Designing a minibinder against the small subunit of bacterial carbon-monoxide dehydrogenase

Target, the carbon-monoxide dehydrogenase small subunit: MKMPVTLNINNTTWNLDIDANATLLEVLRNNVLNQQSVHRSCEEGECGACTVLMDGKPVNSCLVMAASAQGSTIITSEGLMRGDELHPLMKAFVDELGLQCGFCTPGMVMSAYALINQWEDEELSDMDIRKAIEGNLCRCTGYVNIVNSIRRAKQAKDAGNWW

Starting binder, 72 residues: SPAEAEEAELFETVKRTLLRRYRYAKRHGKAAIKIFAYQAEKGYDFVKNNMSPDNAKEFRALIDEYMAELNQ

This is the structural model for those sequences.
């Protein structure tokens, strides 16, 4: 059963005909939206590879019905790019070696972006970071480098290098 | 009717998705519970606007049950 929906993805409004049962993950990865950085893995909320922002909140897109996301804004890691320029958060992951295979990285980036954007204090502790990413599994890296990446990214935001 | 059967199938999907989000919130604690509540209200709006009043009432009852369990 197809139904028309309007979704705001990476600051672009899309009018789509989707299966009424489709998850946000399925729709984001389709041939129209083509958000392939939003990774399909467990589809049960265990791994966090599908993490996106919905109204600034980190959500598992595999657990969101796409039709229920109407009226919300959706941001994927691809939506942080400015042309060829890496977002300072992504650059921090590269600089601190917070990735190896890269499969977990887009979801990790989205969780970290949500954390840093909401953080009003000057200090972001390692424990605050670890809590924010507890829903994102990475089998390729130790979490030390990921935590270091997120801390470096917070410093970039504090210095005014952030969008 | 065929329309009623289509709505019933969609409603089962909506309920199943709510259950999966509940399980996620239960595993991940306080911040995830707040996100569950937010998403549950978005789901309720969808059901209320697109389905029967009986389905909306049942869905609200499920949300309340899951929230009670999460706040134990």

The site on the target combines strands (Met3, Met54, Lys57 to Asn60), helical residues (Leu63, Ala67 to Ala69) and loops. The loops supply nonpolar Met1, Ala20 and Met65, polar Asn21, Gln70 and Ser72, and acidic residues including Glu44, Glu46, Asp55 and Glu134.

Every structure and binding effect described here is computed, not measured. Each step makes one or more replacements in the template, meaning the best binder so far.

Step 1. Q: The starting binder has no reliable placement on the target, so Val14 in its first helix has no assignable contacts. Does the p.Val14Ala variant hold onto the target at least as well?

A: Yes, and it is predicted to hold far better. Ala14 only grazes target Met65, so the gain probably comes from removing bulk or from alanine's greater preference for helices. This variant becomes the template.

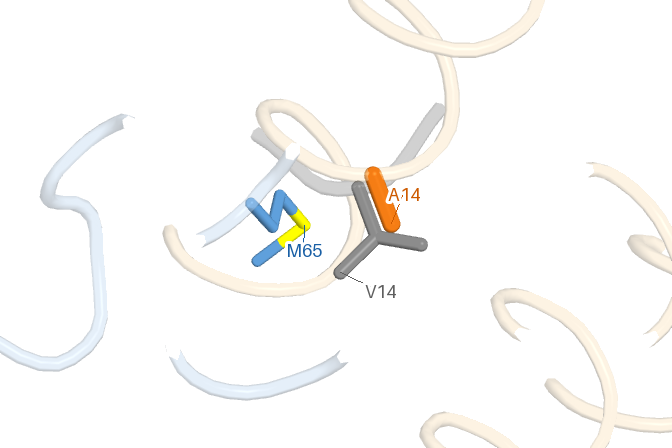
The p.Val14Ala replacement beside target Met65, with the old side chain gray, the new one orange and the target residue blue. In every panel, a dashed line is a polar contact in that particular model; only those that persist from model to model count as bonds in the text.

Step 2. Q: Binder Ala3 has no lasting target contact, while Thr13 hydrogen-bonds to target Asn21 and rests against it and Met65. Is p.Ala3Glu + p.Thr13Val a gain-of-affinity change?

A: No, it reduces predicted affinity. Glu3 finds no partner. Val13 keeps the packing but lacks the hydroxyl that bonds to target Asn21, a plausible cause of the decline. The hydrogen bond from binder His28 to target Glu134 also disappears.

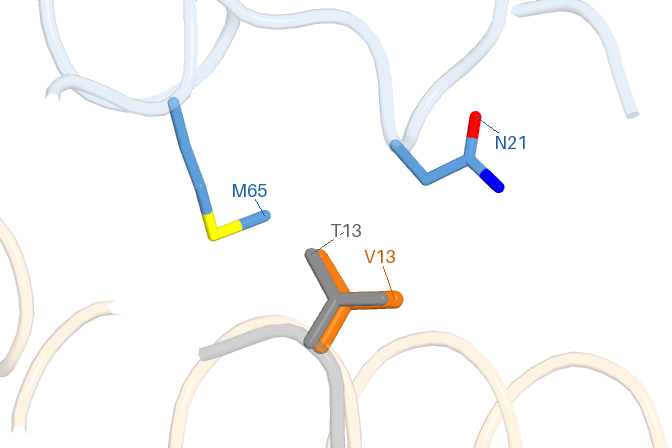
The p.Thr13Val replacement with target Asn21 and Met65.

Step 3. Q: Binder Arg21 lies against target Leu63 and hydrogen-bonds to its backbone, while Gly43 in the binder's second helix makes no stable contact. Does p.Arg21Gln + p.Gly43Tyr bring about stronger binding than the template's?

A: Yes, stronger binding is predicted, and both replacements are kept. Gln21 preserves arginine's contacts. Tyr43 packs against target Met65 and Ser68 and hydrogen-bonds to the backbones of Leu63 and Met65. Binder Gln39 moves from target Val59 to Met54, and binder Lys42 gains a bond to the target's Gln70 backbone. Tyrosine filling unused space may explain the gain, though neither replacement is tested alone.

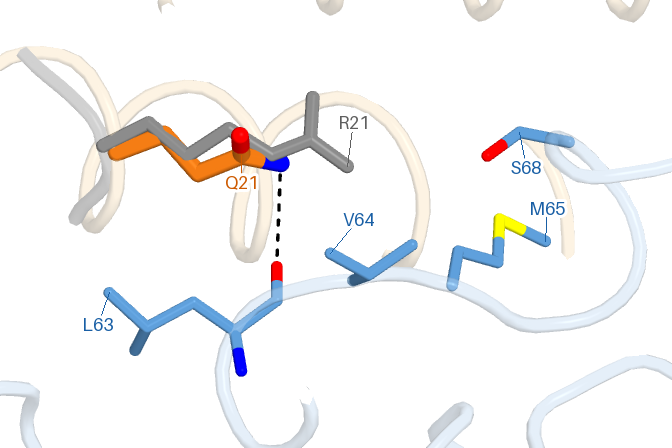
The p.Arg21Gln replacement with target Leu63, Val64, Met65 and Ser68.

Step 4. Q: In the binder's second helix, Tyr38 hydrogen-bonds to target Asp55 and leans on it and Lys57, while Phe46 nestles among target Met3, Met65, Ala67 and Ser68. Does the p.Tyr38Thr + p.Phe46Tyr variant still hold on as well as before?

A: No, it is predicted to hold on far less well, and no dependable bound arrangement emerges. Threonine may be too short to reach target Asp55, and the added hydroxyl at binder position 46 may suit its largely nonpolar surroundings poorly.

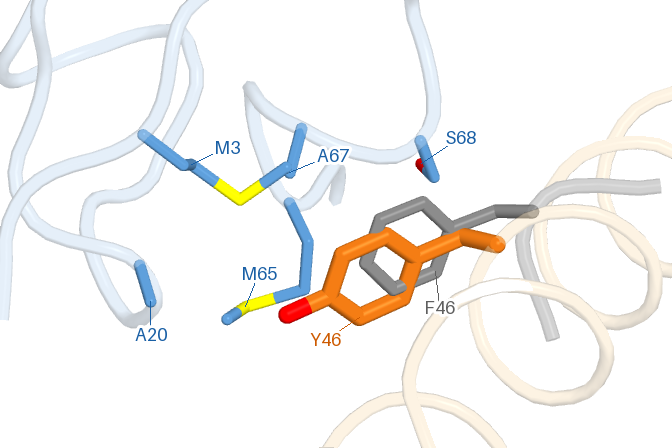
The p.Phe46Tyr replacement with target Met3, Ala20, Met65, Ala67 and Ser68.

Step 5. Q: Binder Gln21 touches target Leu63 and bonds to its backbone, and binder Gln39 rests on target Met54. Is p.Gln21Trp + p.Gln39Tyr a gain-of-affinity change?

A: No, predicted affinity falls sharply. The binder can no longer be placed with confidence. Two bulky aromatic groups may crowd spaces that accommodate flexible glutamines, but either could be responsible.

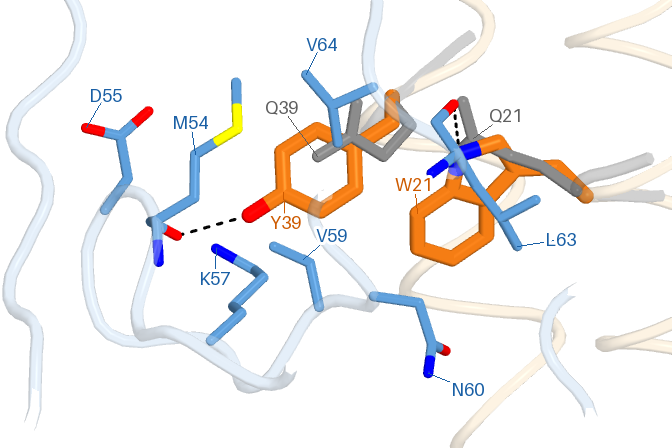
The p.Gln21Trp + p.Gln39Tyr replacements amid target residues including Met54, Val59 and Leu63.

Step 6. Q: Neither Tyr22 in the binder's first helix nor Lys30 in its second consistently touches the target. Does p.Tyr22Lys + p.Lys30Glu bring about stronger binding?

A: Yes, modelled binding strengthens, and both replacements join the template. The new residues also stay off the target, but binder Ile35 now meets target Lys57, and binder Lys42 meets target Ala69. The effect appears indirect, perhaps through charge distribution or helix positioning.

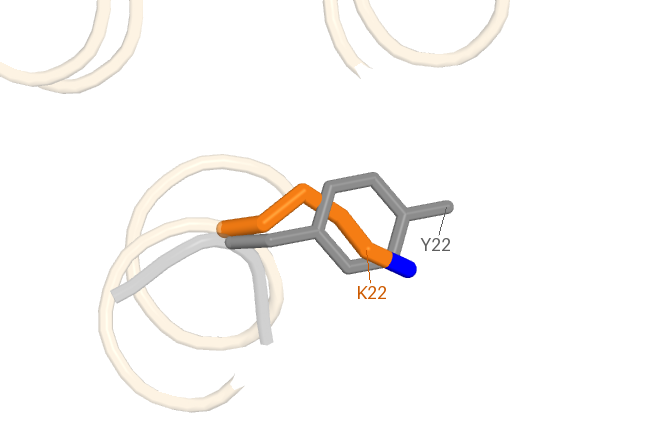
The p.Tyr22Lys replacement, with no target residue near enough to draw.

Step 7. Q: Binder Thr13 bonds to target Asn21 and touches Met65, while binder Phe46 covers the target patch around Met3 and Met65. Does the p.Thr13Ser + p.Phe46His variant hold on as well as the template?

A: No, its predicted hold is much weaker, with no trustworthy placement. Serine keeps the hydroxyl but drops a methyl group, and histidine is smaller and more polar than phenylalanine. Both may weaken nonpolar packing around target Met65.

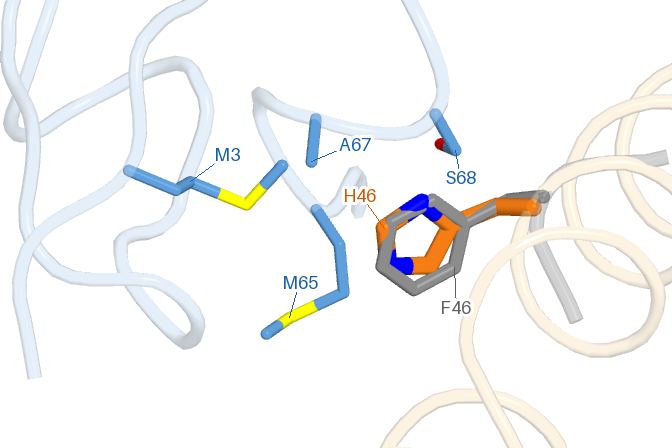
The p.Phe46His replacement with target Met3, Met65, Ala67 and Ser68.

Step 8. Q: Binder Gln21 bonds to the backbone of target Leu63, and Ile35 in the binder's second helix sits against target Lys57 and Pro58. Does p.Gln21Met + p.Ile35Leu give a gain in affinity?

A: No, it greatly reduces computed affinity. Met21 only brushes target Leu63, and Leu35 trades target Pro58 for Val59. Binder Thr13, Gln39 and Lys42 also lose packing. Methionine cannot donate glutamine's hydrogen bond, which may matter alongside the altered branching at position 35.

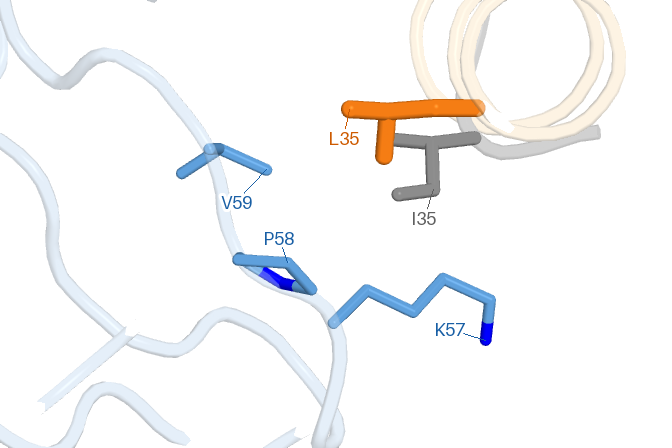
The p.Ile35Leu replacement with target Lys57, Pro58 and Val59.

Step 9. Q: In the binder's first helix, Thr17 skims target Leu63 and Met65, and Gln21 bonds to the Leu63 backbone. Does p.Thr17Ile + p.Gln21Arg produce stronger binding than the template's?

A: No, predicted binding weakens greatly. Ile17 packs against both target residues, but Arg21 bonds to target Asn60 instead, and binder Thr13, Ile35 and Lys42 lose packing. Since arginine reaches Leu63 in an earlier template, the bulkier isoleucine may be displacing its neighbors.

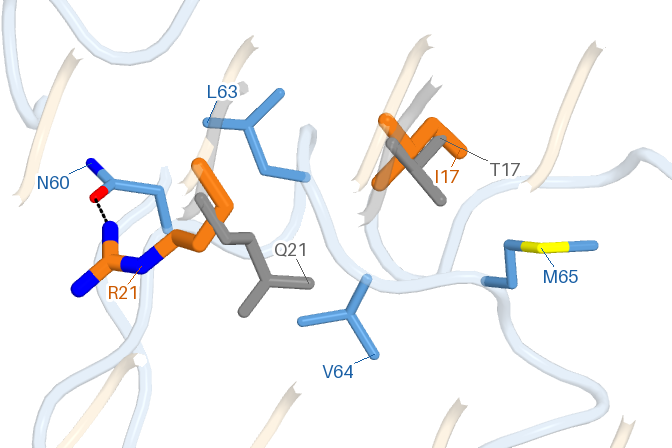
The p.Thr17Ile + p.Gln21Arg replacements with target Asn60, Leu63, Val64 and Met65.

Step 10. Q: Binder Tyr38 lies along target Asp55 and Lys57, hydrogen-bonding to the aspartate. Does the p.Tyr38Ile variant still hold onto the target as well as before?

A: No, it is expected to hold on far less well. Ile38 scarcely reaches target Lys57. Binder Lys42 forms a salt bridge with target Asp55 but lets go of Ala69 and the Gln70 backbone. This lone replacement suggests that tyrosine's reach and hydroxyl supply something a shorter, nonpolar side chain cannot.

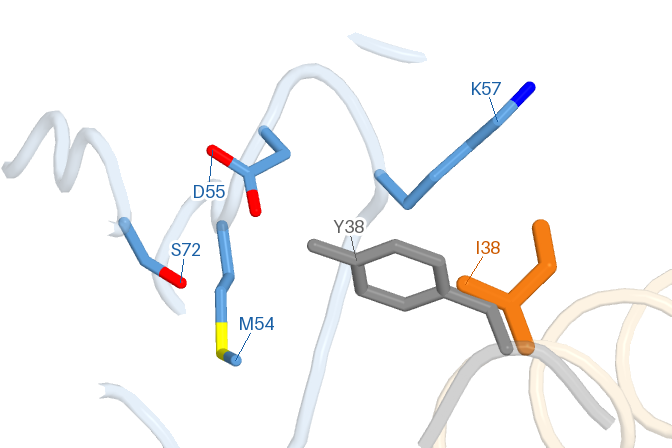
The p.Tyr38Ile replacement with target Met54, Asp55, Lys57 and Ser72.

Step 11. Q: Binder Tyr38 engages target Asp55 and Lys57, and binder Phe46 engages target Met3, Met65, Ala67 and Ser68. Is p.Tyr38Asn + p.Phe46Thr a gain-of-affinity change?

A: No, modelled affinity drops steeply. Asn38 has no lasting contact, and Thr46 keeps only target Ala67. The binder shifts and picks up other contacts, but its Leu10 and Thr13 come off target Met65. The two rings probably help set its overall position.

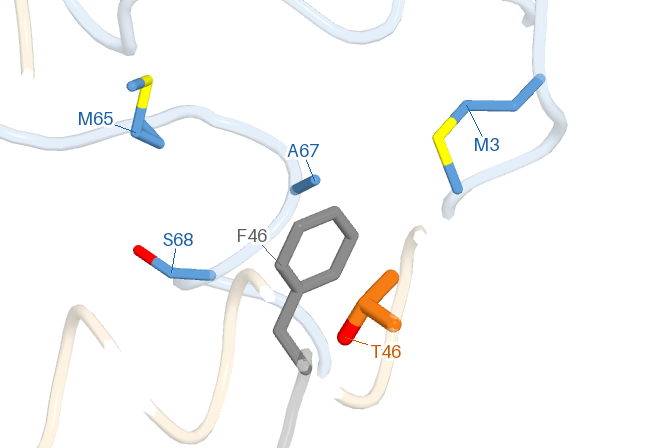
The p.Phe46Thr replacement with target Met3, Met65, Ala67 and Ser68.

Step 12. Q: Binder Thr17 lightly touches target Leu63 and Met65, and binder Phe46 occupies the target's Met3 and Met65 patch. Does p.Thr17Val + p.Phe46Tyr bring about stronger binding?

A: No, computed binding is far weaker, and the binder's placement becomes uncertain. Both variants carrying Tyr46 behave this way, which casts suspicion on its hydroxyl, although each includes another replacement.

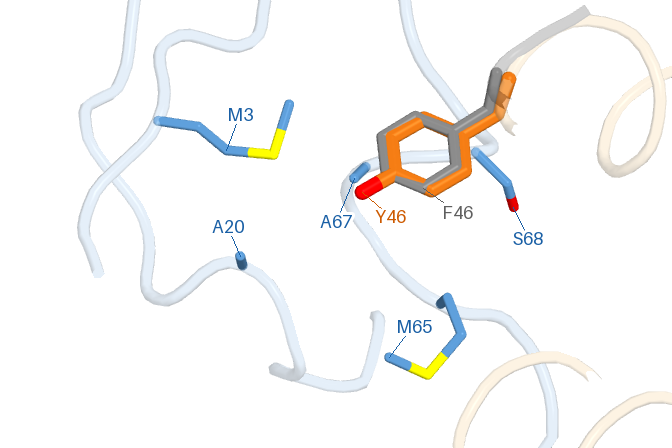
The p.Phe46Tyr replacement beside target Met3, Ala20, Met65, Ala67 and Ser68.

Step 13. Q: In the binder's first helix, Leu10 contacts target Met1, Ala20 and Met65, and Tyr24 lies over target Gly45 and Asn60. Does the p.Leu10Met + p.Tyr24Ala variant hold on as well as before?

A: No, its predicted grip is much poorer. Met10 retains only target Ala20, and Ala24 hardly reaches target Gly45. Binder Arg20 gains a salt bridge to target Glu44, while binder His28 loses its bond to target Glu134. Reduced packing at both replaced positions probably outweighs the new charge pair.

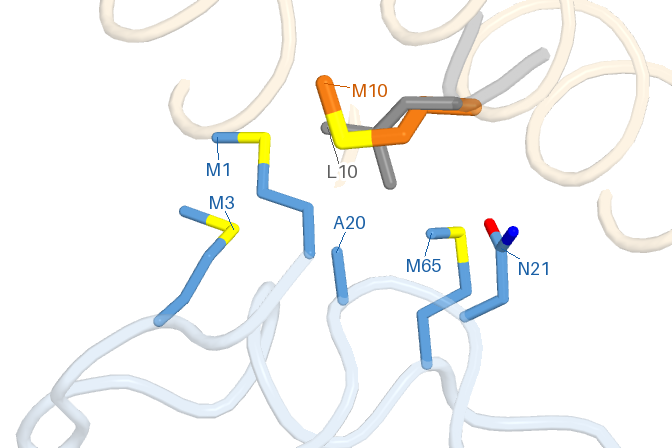
The p.Leu10Met replacement with target Met1, Met3, Ala20, Asn21 and Met65.

Step 14. Q: Binder Arg27 forms a salt bridge with target Glu46, and binder Ile35 rests on target Lys57 and Pro58. Does p.Arg27Ala + p.Ile35Arg give a gain in affinity?

A: No, it lowers predicted affinity. Ala27 loses touch with the target, and the bond from binder His28 to target Glu134 goes too. Arg35 keeps the packing and adds a hydrogen bond to the target's Pro58 backbone, apparently too little to offset the lost glutamate contacts.

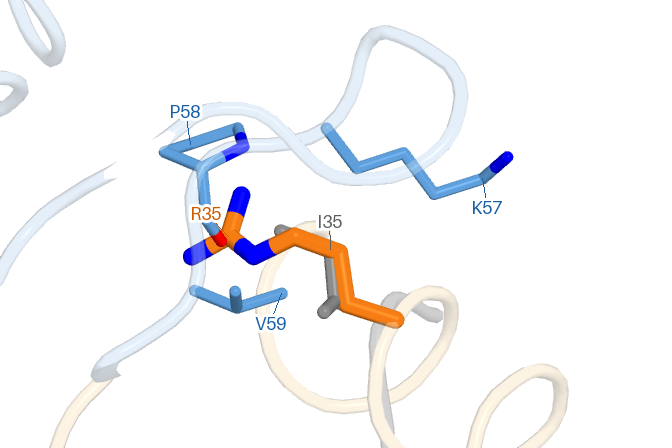
The p.Ile35Arg replacement with target Lys57, Pro58 and Val59.

Step 15. Q: Binder His28 touches and hydrogen-bonds to target Glu134, and binder Gln39 sits against target Met54. Does p.His28Glu + p.Gln39Val produce stronger binding than the template's?

A: No, modelled binding weakens greatly. Glu28 puts a negative charge near target Glu134, where repulsion is likely. The shorter Val39 only grazes target Met54 and Val59, and binder Lys42 loses target Ala69 and Gln70, so either replacement may contribute.

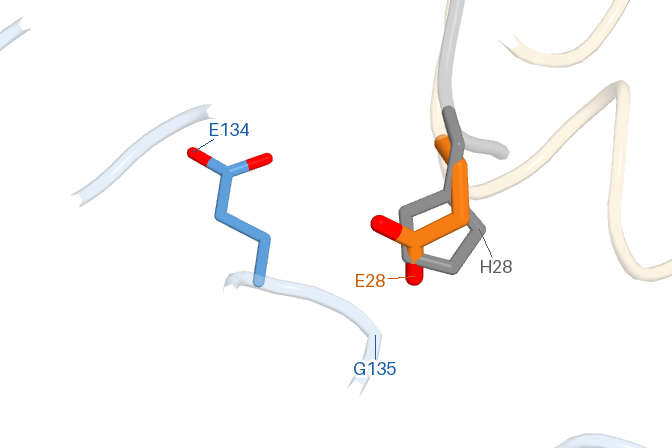
The p.His28Glu replacement with target Glu134 and Gly135.

Step 16. Q: Asn71, in the binder's third helix, has no regular contact with the target. Does the p.Asn71Leu variant still hold on as well as before?

A: Yes, about as well, by prediction. Leu71 also stays off the interface, which probably explains the lack of effect. The template keeps Asn71.

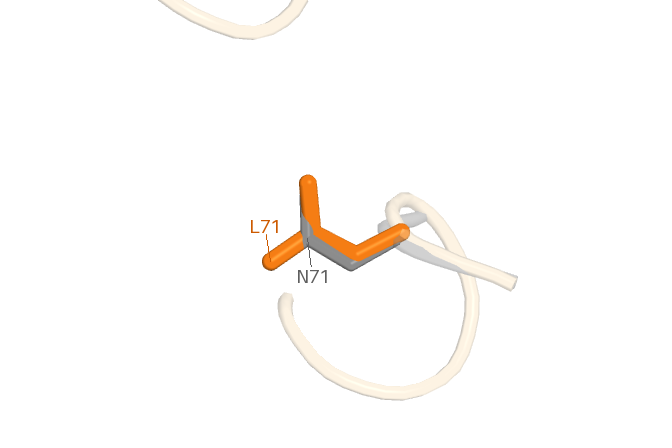
The p.Asn71Leu replacement, with no target residue close enough to show.

Step 17. Q: Binder Gln39 leans on Met54 in a target strand. Is p.Gln39Met a gain-of-affinity replacement?

A: No, it greatly reduces predicted affinity. Met39 keeps target Met54 and adds Val64, while binder Lys42 loses target Ala69. These contacts do not readily explain so large a drop. Glutamine's amide or shape may matter, consistent with the poor showing of the tyrosine and valine variants.

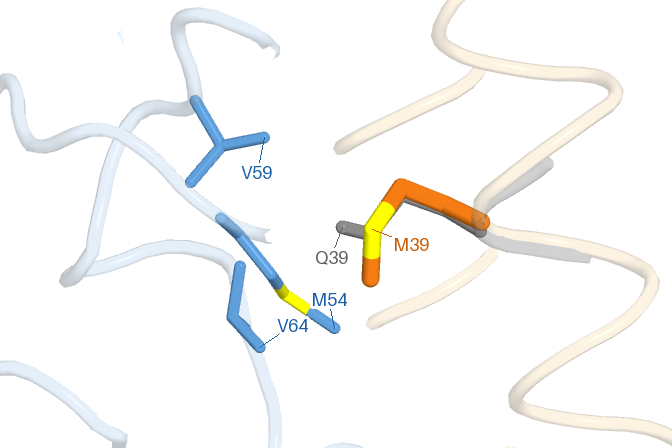
The p.Gln39Met replacement with target Met54, Val59 and Val64.

The best design is the template from step 6, carrying p.Val14Ala + p.Arg21Gln + p.Tyr22Lys + p.Lys30Glu + p.Gly43Tyr. It is predicted to bind far better than the start, with a confidently modelled interface.

Final binder: SPAEAEEAELFETAKRTLLRQKRYAKRHGEAAIKIFAYQAEKYYDFVKNNMSPDNAKEFRALIDEYMAELNQ

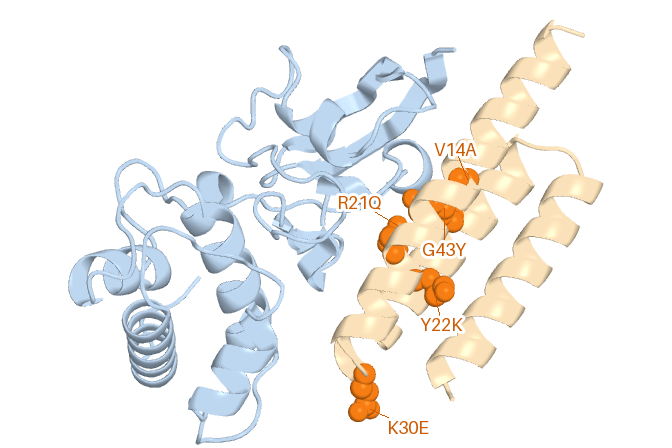
The whole final complex, with the target pale blue, the binder pale orange and the side chains that differ from the start as orange spheres.

The predictions favor a binder whose first two helices gather around target Met65 and Leu63, with polar contacts farther out. On the first helix, they favor nonpolar Leu10, a hydroxyl-bearing Thr13 for target Asn21, a small residue at 14, and a hydrogen-bond donor such as Gln21 for the target's Leu63 backbone. Binder Arg20 and Tyr24 add packing, while Arg27 and His28 complement target Glu46 and Glu134.

On the second helix, they favor branched Ile35 against target Lys57 and Pro58, Tyr38 reaching target Asp55, and Gln39 beside target Met54. The binder's long Lys42 bonds to target Gln70 and Ser72, and its aromatic Tyr43 and Phe46 cover target Met65 and Ser68. Evidence is most direct for binder positions 14, 38 and 39, each changed alone; the rest comes from paired replacements or modelled contacts.

The predictions argue against shrinking the binder's interface rings, adding polarity at 46, placing an acid at 28, or swapping glutamines 21 and 39 for more hydrophobic residues. They also favor preserving the existing network of contacts over adding a new one at its expense.